# Reading a Binder Against Glutathione Peroxidase

## The target and the starting design

The target is a glutathione peroxidase, one of a family of enzymes that break down peroxides. The binder is a small protein of 67 residues: a front loop, then three helices joined by short loops.

Target sequence: MTIYDYTATLENGETYSMEKYRGKVLVIVNTATKCGLAPQFEDLETIYETYHEKGLEVLGFPSNQFKQELSTSEEAGEACRLTYGVTFPMHEISKVNGDDANPIFSYLVKNTSGVLGSKIKWNFTKFLIDQEGNIVKRYAPKDSPKNMIEDINALLAKN

Starting design: QPEFMRGFTDEERERMERLMRRLKERFKRREALERFHDALMASDDNSEETRLLINAAGFILEFGDDD

In silico complex, binder last:
């Protein structure tokens, strides 16, 4: 299985196939709007604005699993837009760890190099995925999204 | 780290710093703090106080030095 075999559900409940992102560089991130790291939304938005027309997508997946999110998917998405200016796709609230985790995150955790079953440790864990669907790197919550820029440029240079 | 606290008000930041100091004094081993953090996240308590305590423990675990 690859990342393209999964489906995603937007904040408004619309479901789509990840296949639509084949050929794109992907940034996949678990988020929370009430978290102390929430200003990373601004850095992620800057990356999205800079690289979207060059073949990059940023996909935000809110979770309340660390008790730092709002009650509904619509509230979480609206907060991102109003407070942090987010324009990249935000998805429905889901879990990122455990038996009922979002399958996308179960896949990412299971297939990140070197550490089978390494759970998501906190909000704003970022995954970078190349144009063929290979998971290139996992960035810890403490890693600013700006730390991804060199790696993004390297992947996009292969276009 | 200032990055971890960028999303907090000055008052929240001060409370976080006090909570972090108390947690570091109480929990000398990473594993004990991890268990406490997990227990907080599993609780039914959704108060603002608990939210800040979860953040303080998480900050130590994610940004805390292994000294």
């Amino acid at each position: 299985m690859t990342i393209y075999d999964y489906t995603a559900t937007l904040e408004n409940g619309e479901t789509y196939s990840m296949e639509k992102y084949r050929g794109k560089v992907l940034v996949i991130v678990n988020t929370a709007t009430k978290c102390g790291l929430a200003p990373q939304f601004e850095d992620l938005e800057t990356i999205y604005e800079t690289y979207h027309e060059k073949g990059l997508e940023v996909l935000g997946f809110p979770s309340n699993q660390f008790k730092q999110e709002l009650s509904t998917s619509e509230e979480a998405g609206e907060a991102c837009r109003l407070t942090y200016g987010v324009t990249f796709p935000m998805h429905e609230i889901s879990k990122v760890n455990g038996d009922d985790a979002n399958p996308i995150f179960s896949y990412l955790v299971k297939n990140t190099s070197g550490v089978l079953g390494s759970k998501i440790k906190w909000n704003f864990t970022k995954f970078l995925i190349d144009q063929e669907g290979n998971i290139v790197k996992r960035y810890a919550p403490k890693d600013s999204p700006k730390n991804m820029i060199e790696d993004i440029n390297a992947l996009l240079a292969k276009n | 780290q200032p990055e971890f606290m960028r999303g907090f008000t000055d008052e929240e930041r001060e409370r976080m710093e006090r909570l972090m100091r108390r947690l570091k004094e109480r929990f000398k081993r990473r594993e004990a703090l991890e268990r406490f953090h997990d227990a907080l996240m599993a609780s039914d308590d959704n108060s603002e106080e608990t939210r800040l305590l979860i953040n303080a423990a998480g900050f130590i675990l994610e940004f805390g030095d292994d000294d």

Structures and verdicts on binding are all computed, none measured, so whether any version really binds is unknown.

The starting design is the first current lead. It has no settled position on the target: the model cannot say with confidence which residues meet. Each trial edits the current lead, and only an edit predicted to improve it is carried forward.

## The front loop and the helices behind it

Begin with F8Y + A39R. Phe8 ends the front loop and Ala39 sits in helix 2; neither has a dependable contact. Does the binder attach to the target better after these edits? No, about as before, by prediction, so the current lead stays. Tyr8 now rests against the target's Gly36, while Arg39 finds no lasting partner. These contacts don't show why the overall prediction holds still.

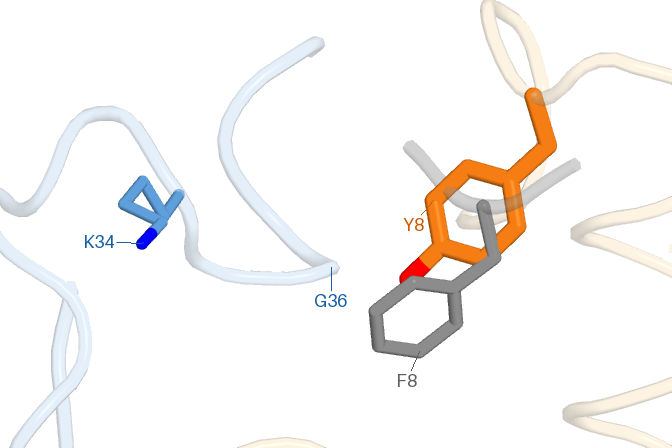
Close-up of F8Y, with the old side chain in gray, the new one in orange and the target's Lys34 and Gly36 in blue. Here and below, any dashes link polar atoms that lie close in one sampled model; a bond that most other predictions lack is treated as absent in the text.

Next comes R6W + G7A + I54F. Arg6 and Gly7 belong to the front loop, Ile54 to helix 3, all without a reliable contact. How does the trio compare with the current lead? It probably underperforms it, and is dropped. A positive charge gives way to a broad aromatic ring at position 6, but the new side chains have no settled place either, so the cause stays open.

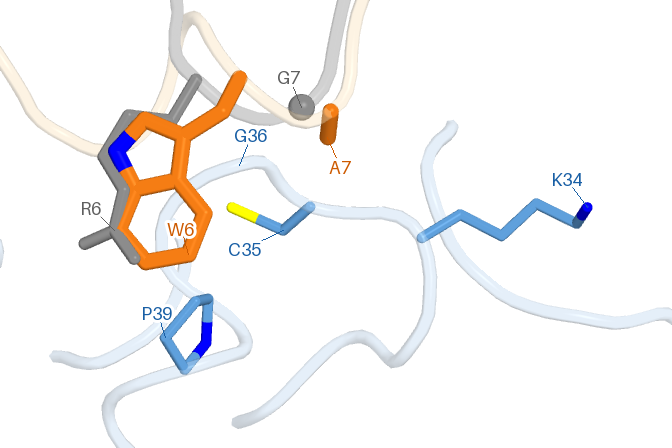
Close-up of R6W and G7A, the old binder laid onto the new pose, with the target's Lys34, Cys35, Gly36 and Pro39.

Now consider E3D + N55Q. One edit shortens an acid in the front loop; the other lengthens an amide in helix 3. Neither old residue has a clear partner. Do the edits compromise recognition of the target? Yes, recognition is predicted to be compromised, and the current lead is kept. The replacements are equally unplaced, so nothing here says which edit matters.

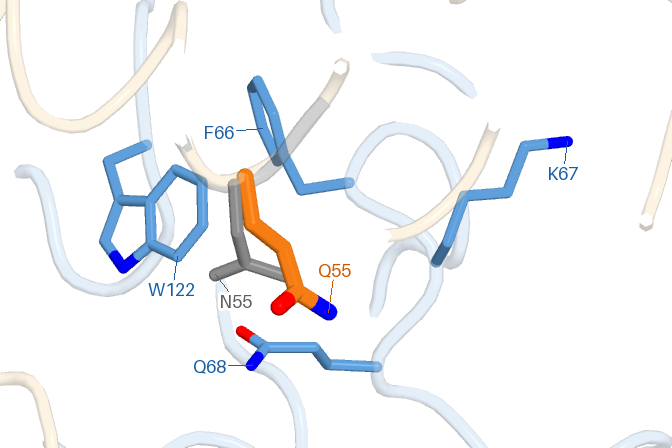
Close-up of N55Q, the old binder laid onto the new pose, with the target's Phe66, Lys67, Gln68 and Trp122.

Position 55 returns in D38E + N46W + N55R, alongside Asp38 in helix 2 and Asn46 in the loop before helix 3. All three start without a firm contact. Is binding worse or better? Worse, the model predicts, and the edits are set aside. They add an aromatic ring and a positive charge, but with no dependable new contacts, the loss can't be traced to either.

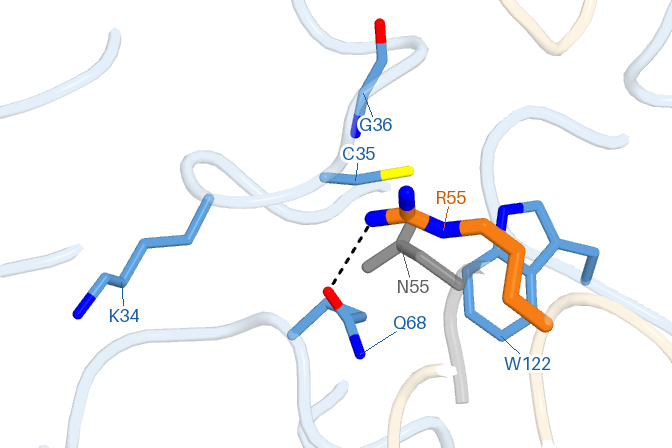
Close-up of N55R, with the target's Lys34, Cys35, Gly36, Gln68 and Trp122.

E48D is a gentler test. Glu48 lies near the start of helix 3, its partner unresolved. Is the edit bad news for binding? Neither bad nor good, according to the prediction; the current lead stands. Asp48 has no settled contact, but it keeps the negative charge on a slightly shorter side chain, which may be why so little changes.

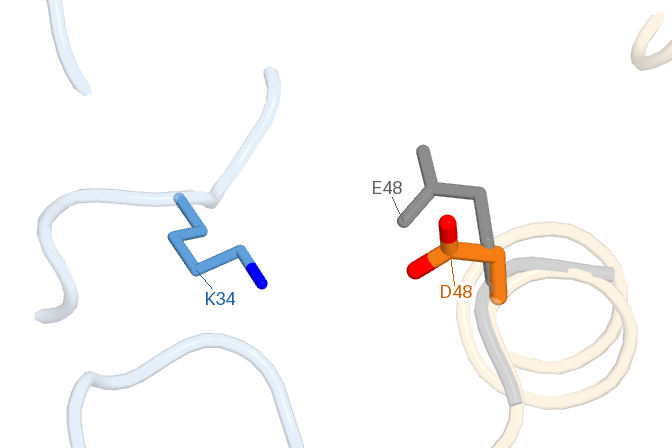
Close-up of E48D, with the target's Lys34.

## The front loop and the far end of helix 3

F4Y + M5L + G7I works entirely within the front loop, where none of the old residues has a sure contact. Does the binder attach better now? No, about as before, the model suggests, so nothing is carried forward. Tyr4 gains a hydroxyl and Ile7 gains bulk, but none of the three finds a reliable place, and the contacts leave the result unexplained.

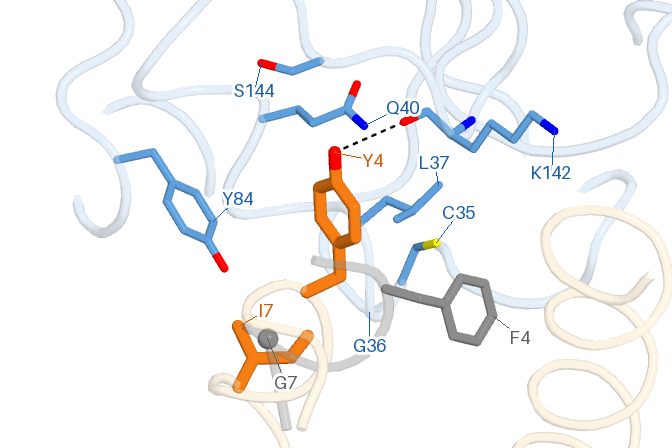
Close-up of G7I and F4Y, with the target's Cys35, Gly36, Leu37, Gln40, Tyr84, Lys142 and Ser144.

M5L + F63N pairs the front loop with the end of helix 3, again starting from unplaced residues. How does it measure up? It probably matches the current lead, which remains in place. Swapping aromatic Phe63 for a small polar Asn sounds drastic, yet Asn63 is as unplaced as its predecessor. With no settled interface, a lost contact would be hard to see.

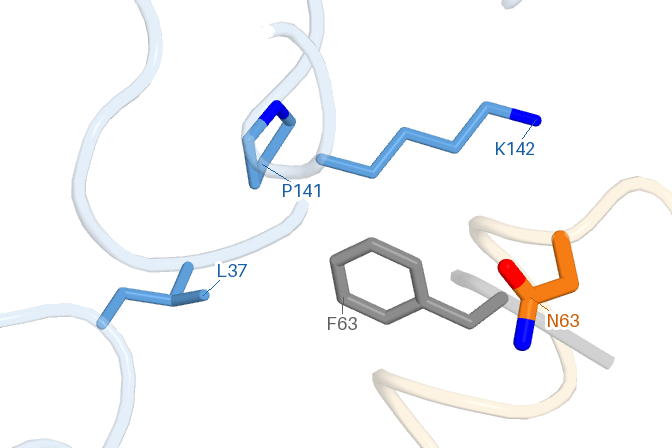
Close-up of F63N, with the target's Leu37, Pro141 and Lys142.

F8S + L40A + E62D trims three side chains, in the front loop, helix 2 and helix 3. None has a known partner beforehand. Is recognition compromised? No, it is predicted to be unaffected, and the current lead is unchanged. The smaller residues also lack clear contacts, so this says little about what each position needs.

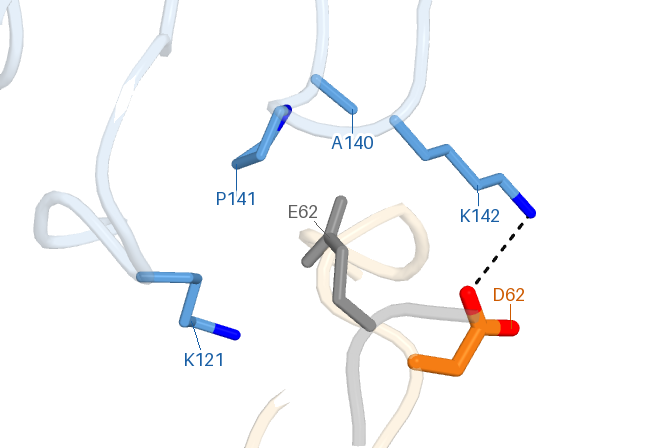
Close-up of E62D, with the target's Lys121, Ala140, Pro141 and Lys142.

F4Y + H37K joins the front loop to helix 2. Phe4 and His37 both begin without a dependable contact. Is binding worse or better? Better, by prediction, and the pair becomes the current lead. Tyr4 now lies against the target's Leu37, while the binder's Lys37 only grazes the target's Lys121. An aromatic ring beside a nonpolar side chain may help, but the edits came together, and F4Y brought no gain in its earlier company.

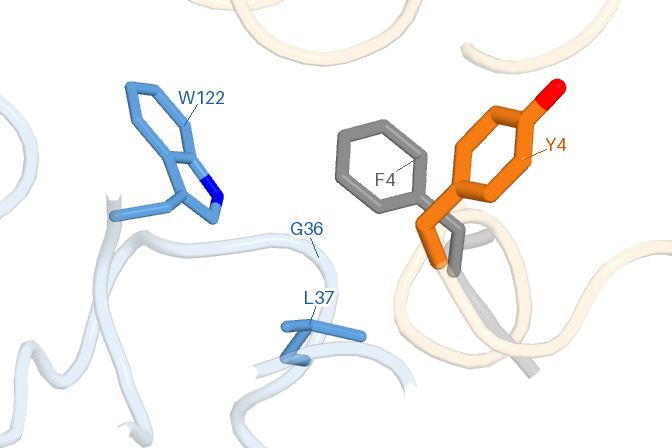
Close-up of F4Y, with the target's Gly36, Leu37 and Trp122.

## Arg51 and the loop beside Lys67

Contacts can now be read. In R51Q, the old Arg51, in helix 3, is busy: its side chain hydrogen-bonds to the backbone of the target's Lys34 and to Gln68, and rests against both residues. Its own backbone also bonds to Gln68. One drawback is its positive charge close to that of Lys34. Is the edit bad news? Yes, predicted bad news, so Arg51 stays. Gln51 has no settled contact; being shorter, with fewer hydrogen-bonding groups, it probably can't replace everything Arg does.

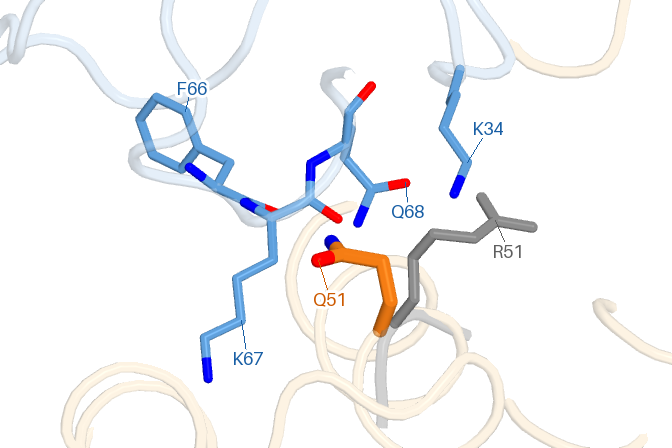
Close-up of R51Q, the variant laid onto the earlier design's pose, with the target's Lys34, Phe66, Lys67 and Gln68.

S43E + D45W changes the loop between helices 2 and 3. Ser43 bonds to the target's Lys67 through both backbone and side chain; Asp45 does so through its backbone. Does the binder attach better? No, less well, the model predicts, and both old residues are retained. Neither replacement has a reliable contact. Trp45 removes a negative charge near a lysine, a possible cause, though Glu43 adds one and the two effects can't be separated.

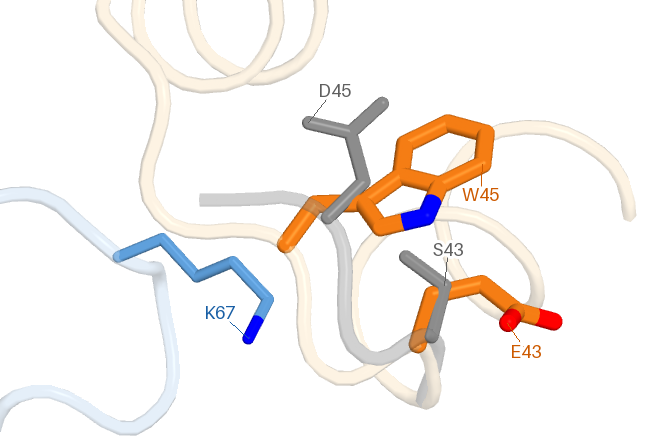
Close-up of S43E and D45W, with the target's Lys67.

N55Q now stands alone. In the current lead, Asn55 lies against the target's Gln68. How does the edit compare? It probably outperforms the current lead by a wide margin, and takes its place. Gln55's side chain hydrogen-bonds to the backbone of the target's Gly36. Further along helix 3, Phe59 now meets Leu37 and Glu62 meets Pro141. The longer side chain plausibly gives the amide the reach it needs.

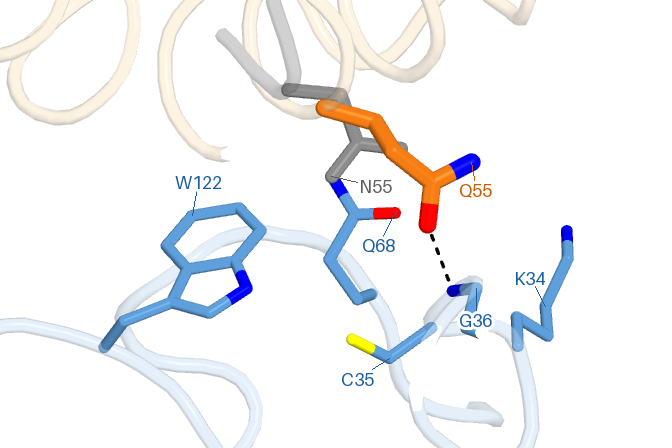
Close-up of N55Q, with the target's Lys34, Cys35, Gly36, Gln68 and Trp122.

D45Q returns to the loop, where Asp45's backbone bonds to the target's Lys67. Does this edit compromise recognition? Yes, severely, according to the prediction, and Asp45 is kept. Yet Gln45 makes the same backbone bond, so the listed contact doesn't explain the drop. The lost negative charge near Lys67 is a likelier reason.

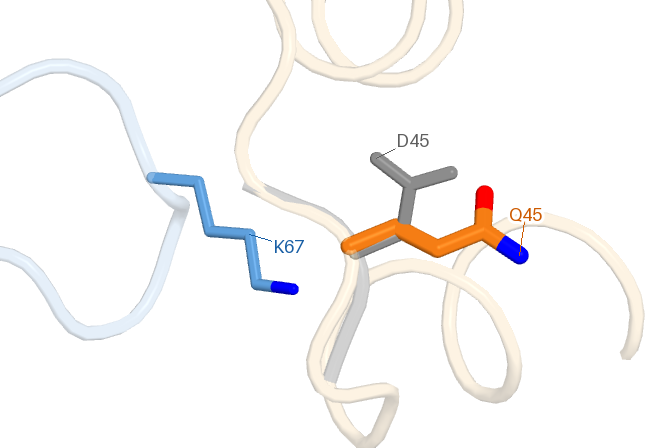
Close-up of D45Q, with the target's Lys67.

## Along helix 3

Q55N + E62L tests two neighbors on the helix. Gln55 holds the backbone of the target's Gly36; Glu62 rests against Pro141. Is binding worse or better? Worse, by prediction, so neither edit is carried forward. Leu62 touches both Trp122 and Pro141, but the shorter Asn55 bonds to Gln68 instead of Gly36. Losing that reach may outweigh the new nonpolar contact.

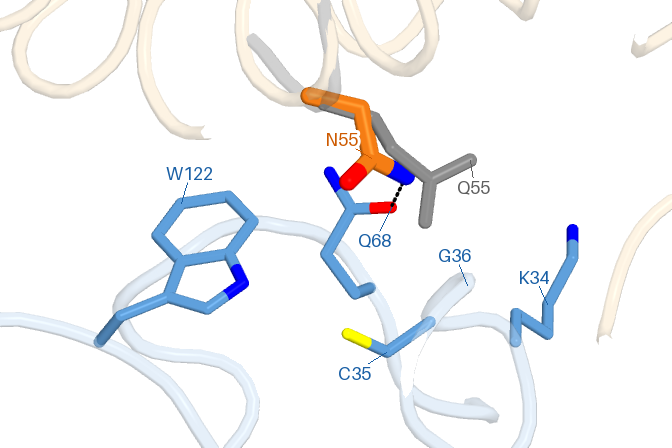
Close-up of Q55N, with the target's Lys34, Cys35, Gly36, Gln68 and Trp122.

Q55M + E62V visits the same two positions, with the same old contacts to Gly36 and Pro141. Is it bad news? Yes, very bad news in the model's view, and the current lead holds. Neither Met55 nor Val62 has a settled contact. Met is about as long as Gln but lacks its amide, so length alone is probably not enough at 55; the share due to Val62 is unknown.

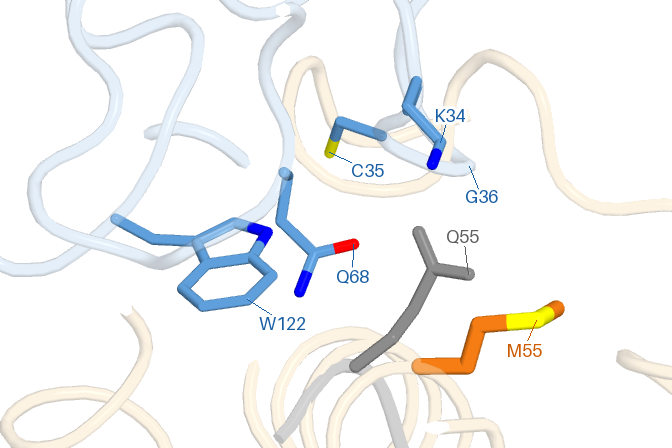
Close-up of Q55M, the variant laid onto the earlier design's pose, with the target's Lys34, Cys35, Gly36, Gln68 and Trp122.

R51W puts a large aromatic ring where Arg51 bonds to and rests against Lys34 and Gln68. Does the binder attach better? No, it is expected to attach far less well, and Arg51 remains. Trp51 has no dependable contact. Like Gln, it can't match Arg's several hydrogen bonds, which is probably the heart of the problem.

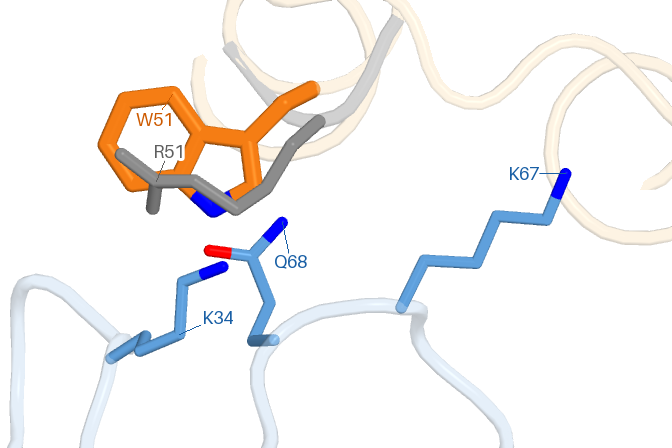
Close-up of R51W, with the target's Lys34, Lys67 and Gln68.

## Charged partners and the nonpolar patches

R6K + E48K concerns two charged contacts. Arg6's side chain bonds to the backbone of the target's Pro39, rests against that residue and forms a salt bridge with Asp43. Glu48 forms one with Lys34. How does the pair fare? It probably underperforms the current lead by a wide margin, and is rejected. Neither new lysine has a settled contact. Lys6 keeps its charge, whereas Lys48 would face Lys34 with a matching one, so repulsion there is a reasonable suspicion, not an isolated cause.

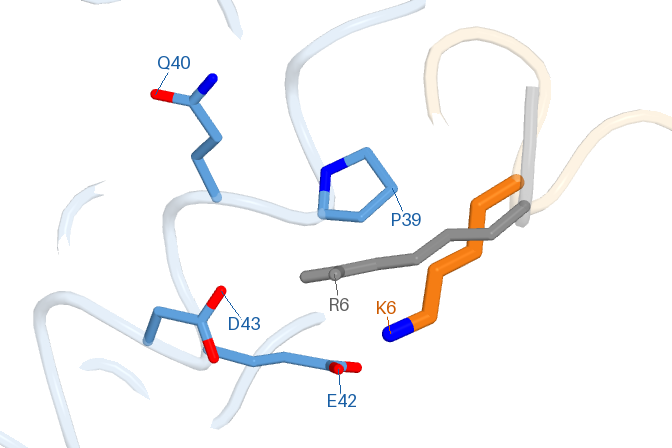
Close-up of R6K, with the target's Pro39, Gln40, Glu42 and Asp43.

N46D + E62L pairs the loop with helix 3. Asn46 only brushes the target's Lys67, and Glu62 rests against Pro141. Is recognition compromised? No, it is predicted to improve, and both edits enter the current lead. Asp46 forms a salt bridge with Lys67, and Leu62 covers Trp122 as well as Pro141. Opposite charges and matched nonpolar surfaces plausibly help, in unknown proportion. Elsewhere, Arg6 comes close to Lys146, a pairing of like charges.

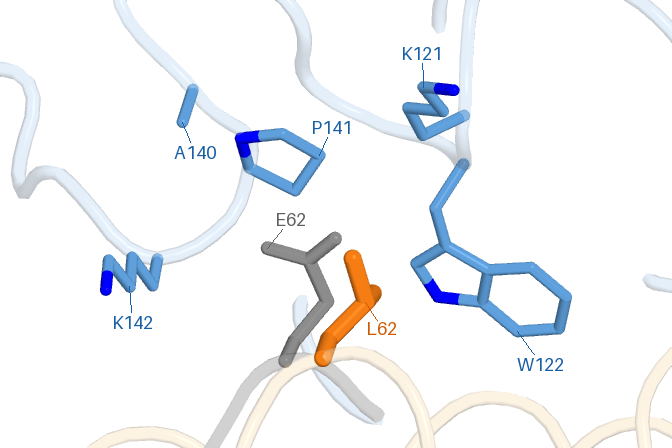
Close-up of E62L, with the target's Lys121, Trp122, Ala140, Pro141 and Lys142.

L40A + M41I + G58A spans helices 2 and 3. Leu40's backbone bonds to the target's Lys67, Met41 rests against Phe66, and Gly58 has no steady contact. Is binding worse or better? Better, the model predicts, and all three edits are adopted. Ala40 keeps its backbone bond, Ile41 keeps Phe66 and adds a backbone bond to Lys67, and Ala58 touches Trp122. The added nonpolar contact at 58 may contribute, but no trial separates the three.

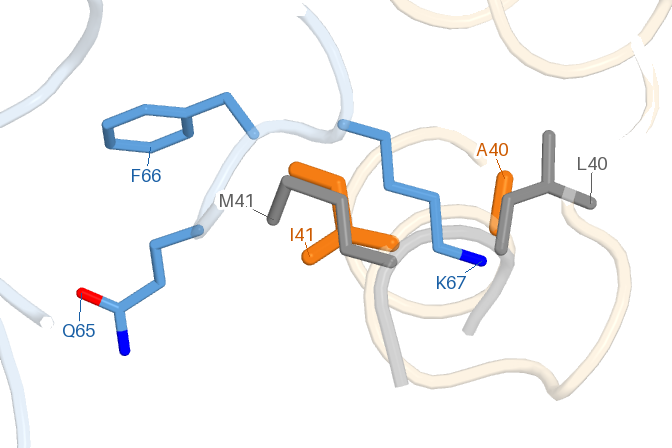
Close-up of M41I and L40A, with the target's Gln65, Phe66 and Lys67.

## The finished interface

That last version is the overall best, predicted to be far better than the starting design, and its position on the target is now modelled with confidence. It carries F4Y + H37K + L40A + M41I + N46D + N55Q + G58A + E62L.

Final design: QPEYMRGFTDEERERMERLMRRLKERFKRREALERFKDAAIASDDDSEETRLLIQAAAFILLFGDDD

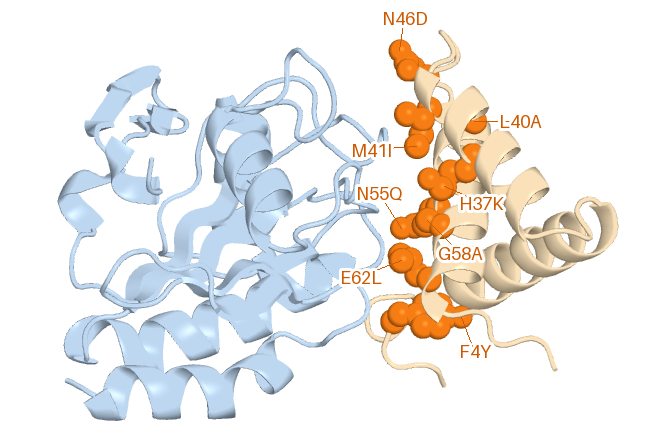
The whole final complex, target in pale blue and binder in pale orange, with the side chains that differ from the start as orange spheres.

## What this target wants from a binder

The predictions favor a binder that meets the target's lysines with negative charge. Asp46 and Glu48 pair with Lys67 and Lys34, and Asp45 sits near Lys67; replacing Asp45 with Gln alone was costly. At 48, Asp changed little before the pose settled, while Lys fared badly alongside R6K.

Arg51 is the exception: a positive residue that earns its place near Lys34 through several hydrogen bonds. Both Gln and Trp did worse there. Arg6 serves the target's Asp43 and Pro39, though its one trial on a settled pose was shared with E48K.

At 55, the predictions favor an amide with the reach of Gln. Asn is shorter and Met lacks the amide, though both of their trials included a change at 62. Context matters too: N55Q looked worse beside E3D on an unsettled lead, then far better alone on a settled one.

Trp122 and Pro141 appear to suit nonpolar side chains, such as Leu62 and the small Ala58, and Ile41 fits against Phe66. This evidence comes from combined edits. Phe8, Phe59 and Phe63 also cover Gly36, Leu37 and Lys142, but changes at 8 and 63 were tried only before the pose settled, and 59 never was. Tyr4 and Lys37 came in with a predicted gain, yet neither has a listed contact in the final design.

What to avoid, then, is stripping negative charge from the Lys67 loop, placing new positive charge against Lys34, or giving up the hydrogen bonds of Arg51 and Gln55. Two like-charge approaches remain, Glu3 near Asp43 and Arg6 near Lys146, and they are sensible places to look next.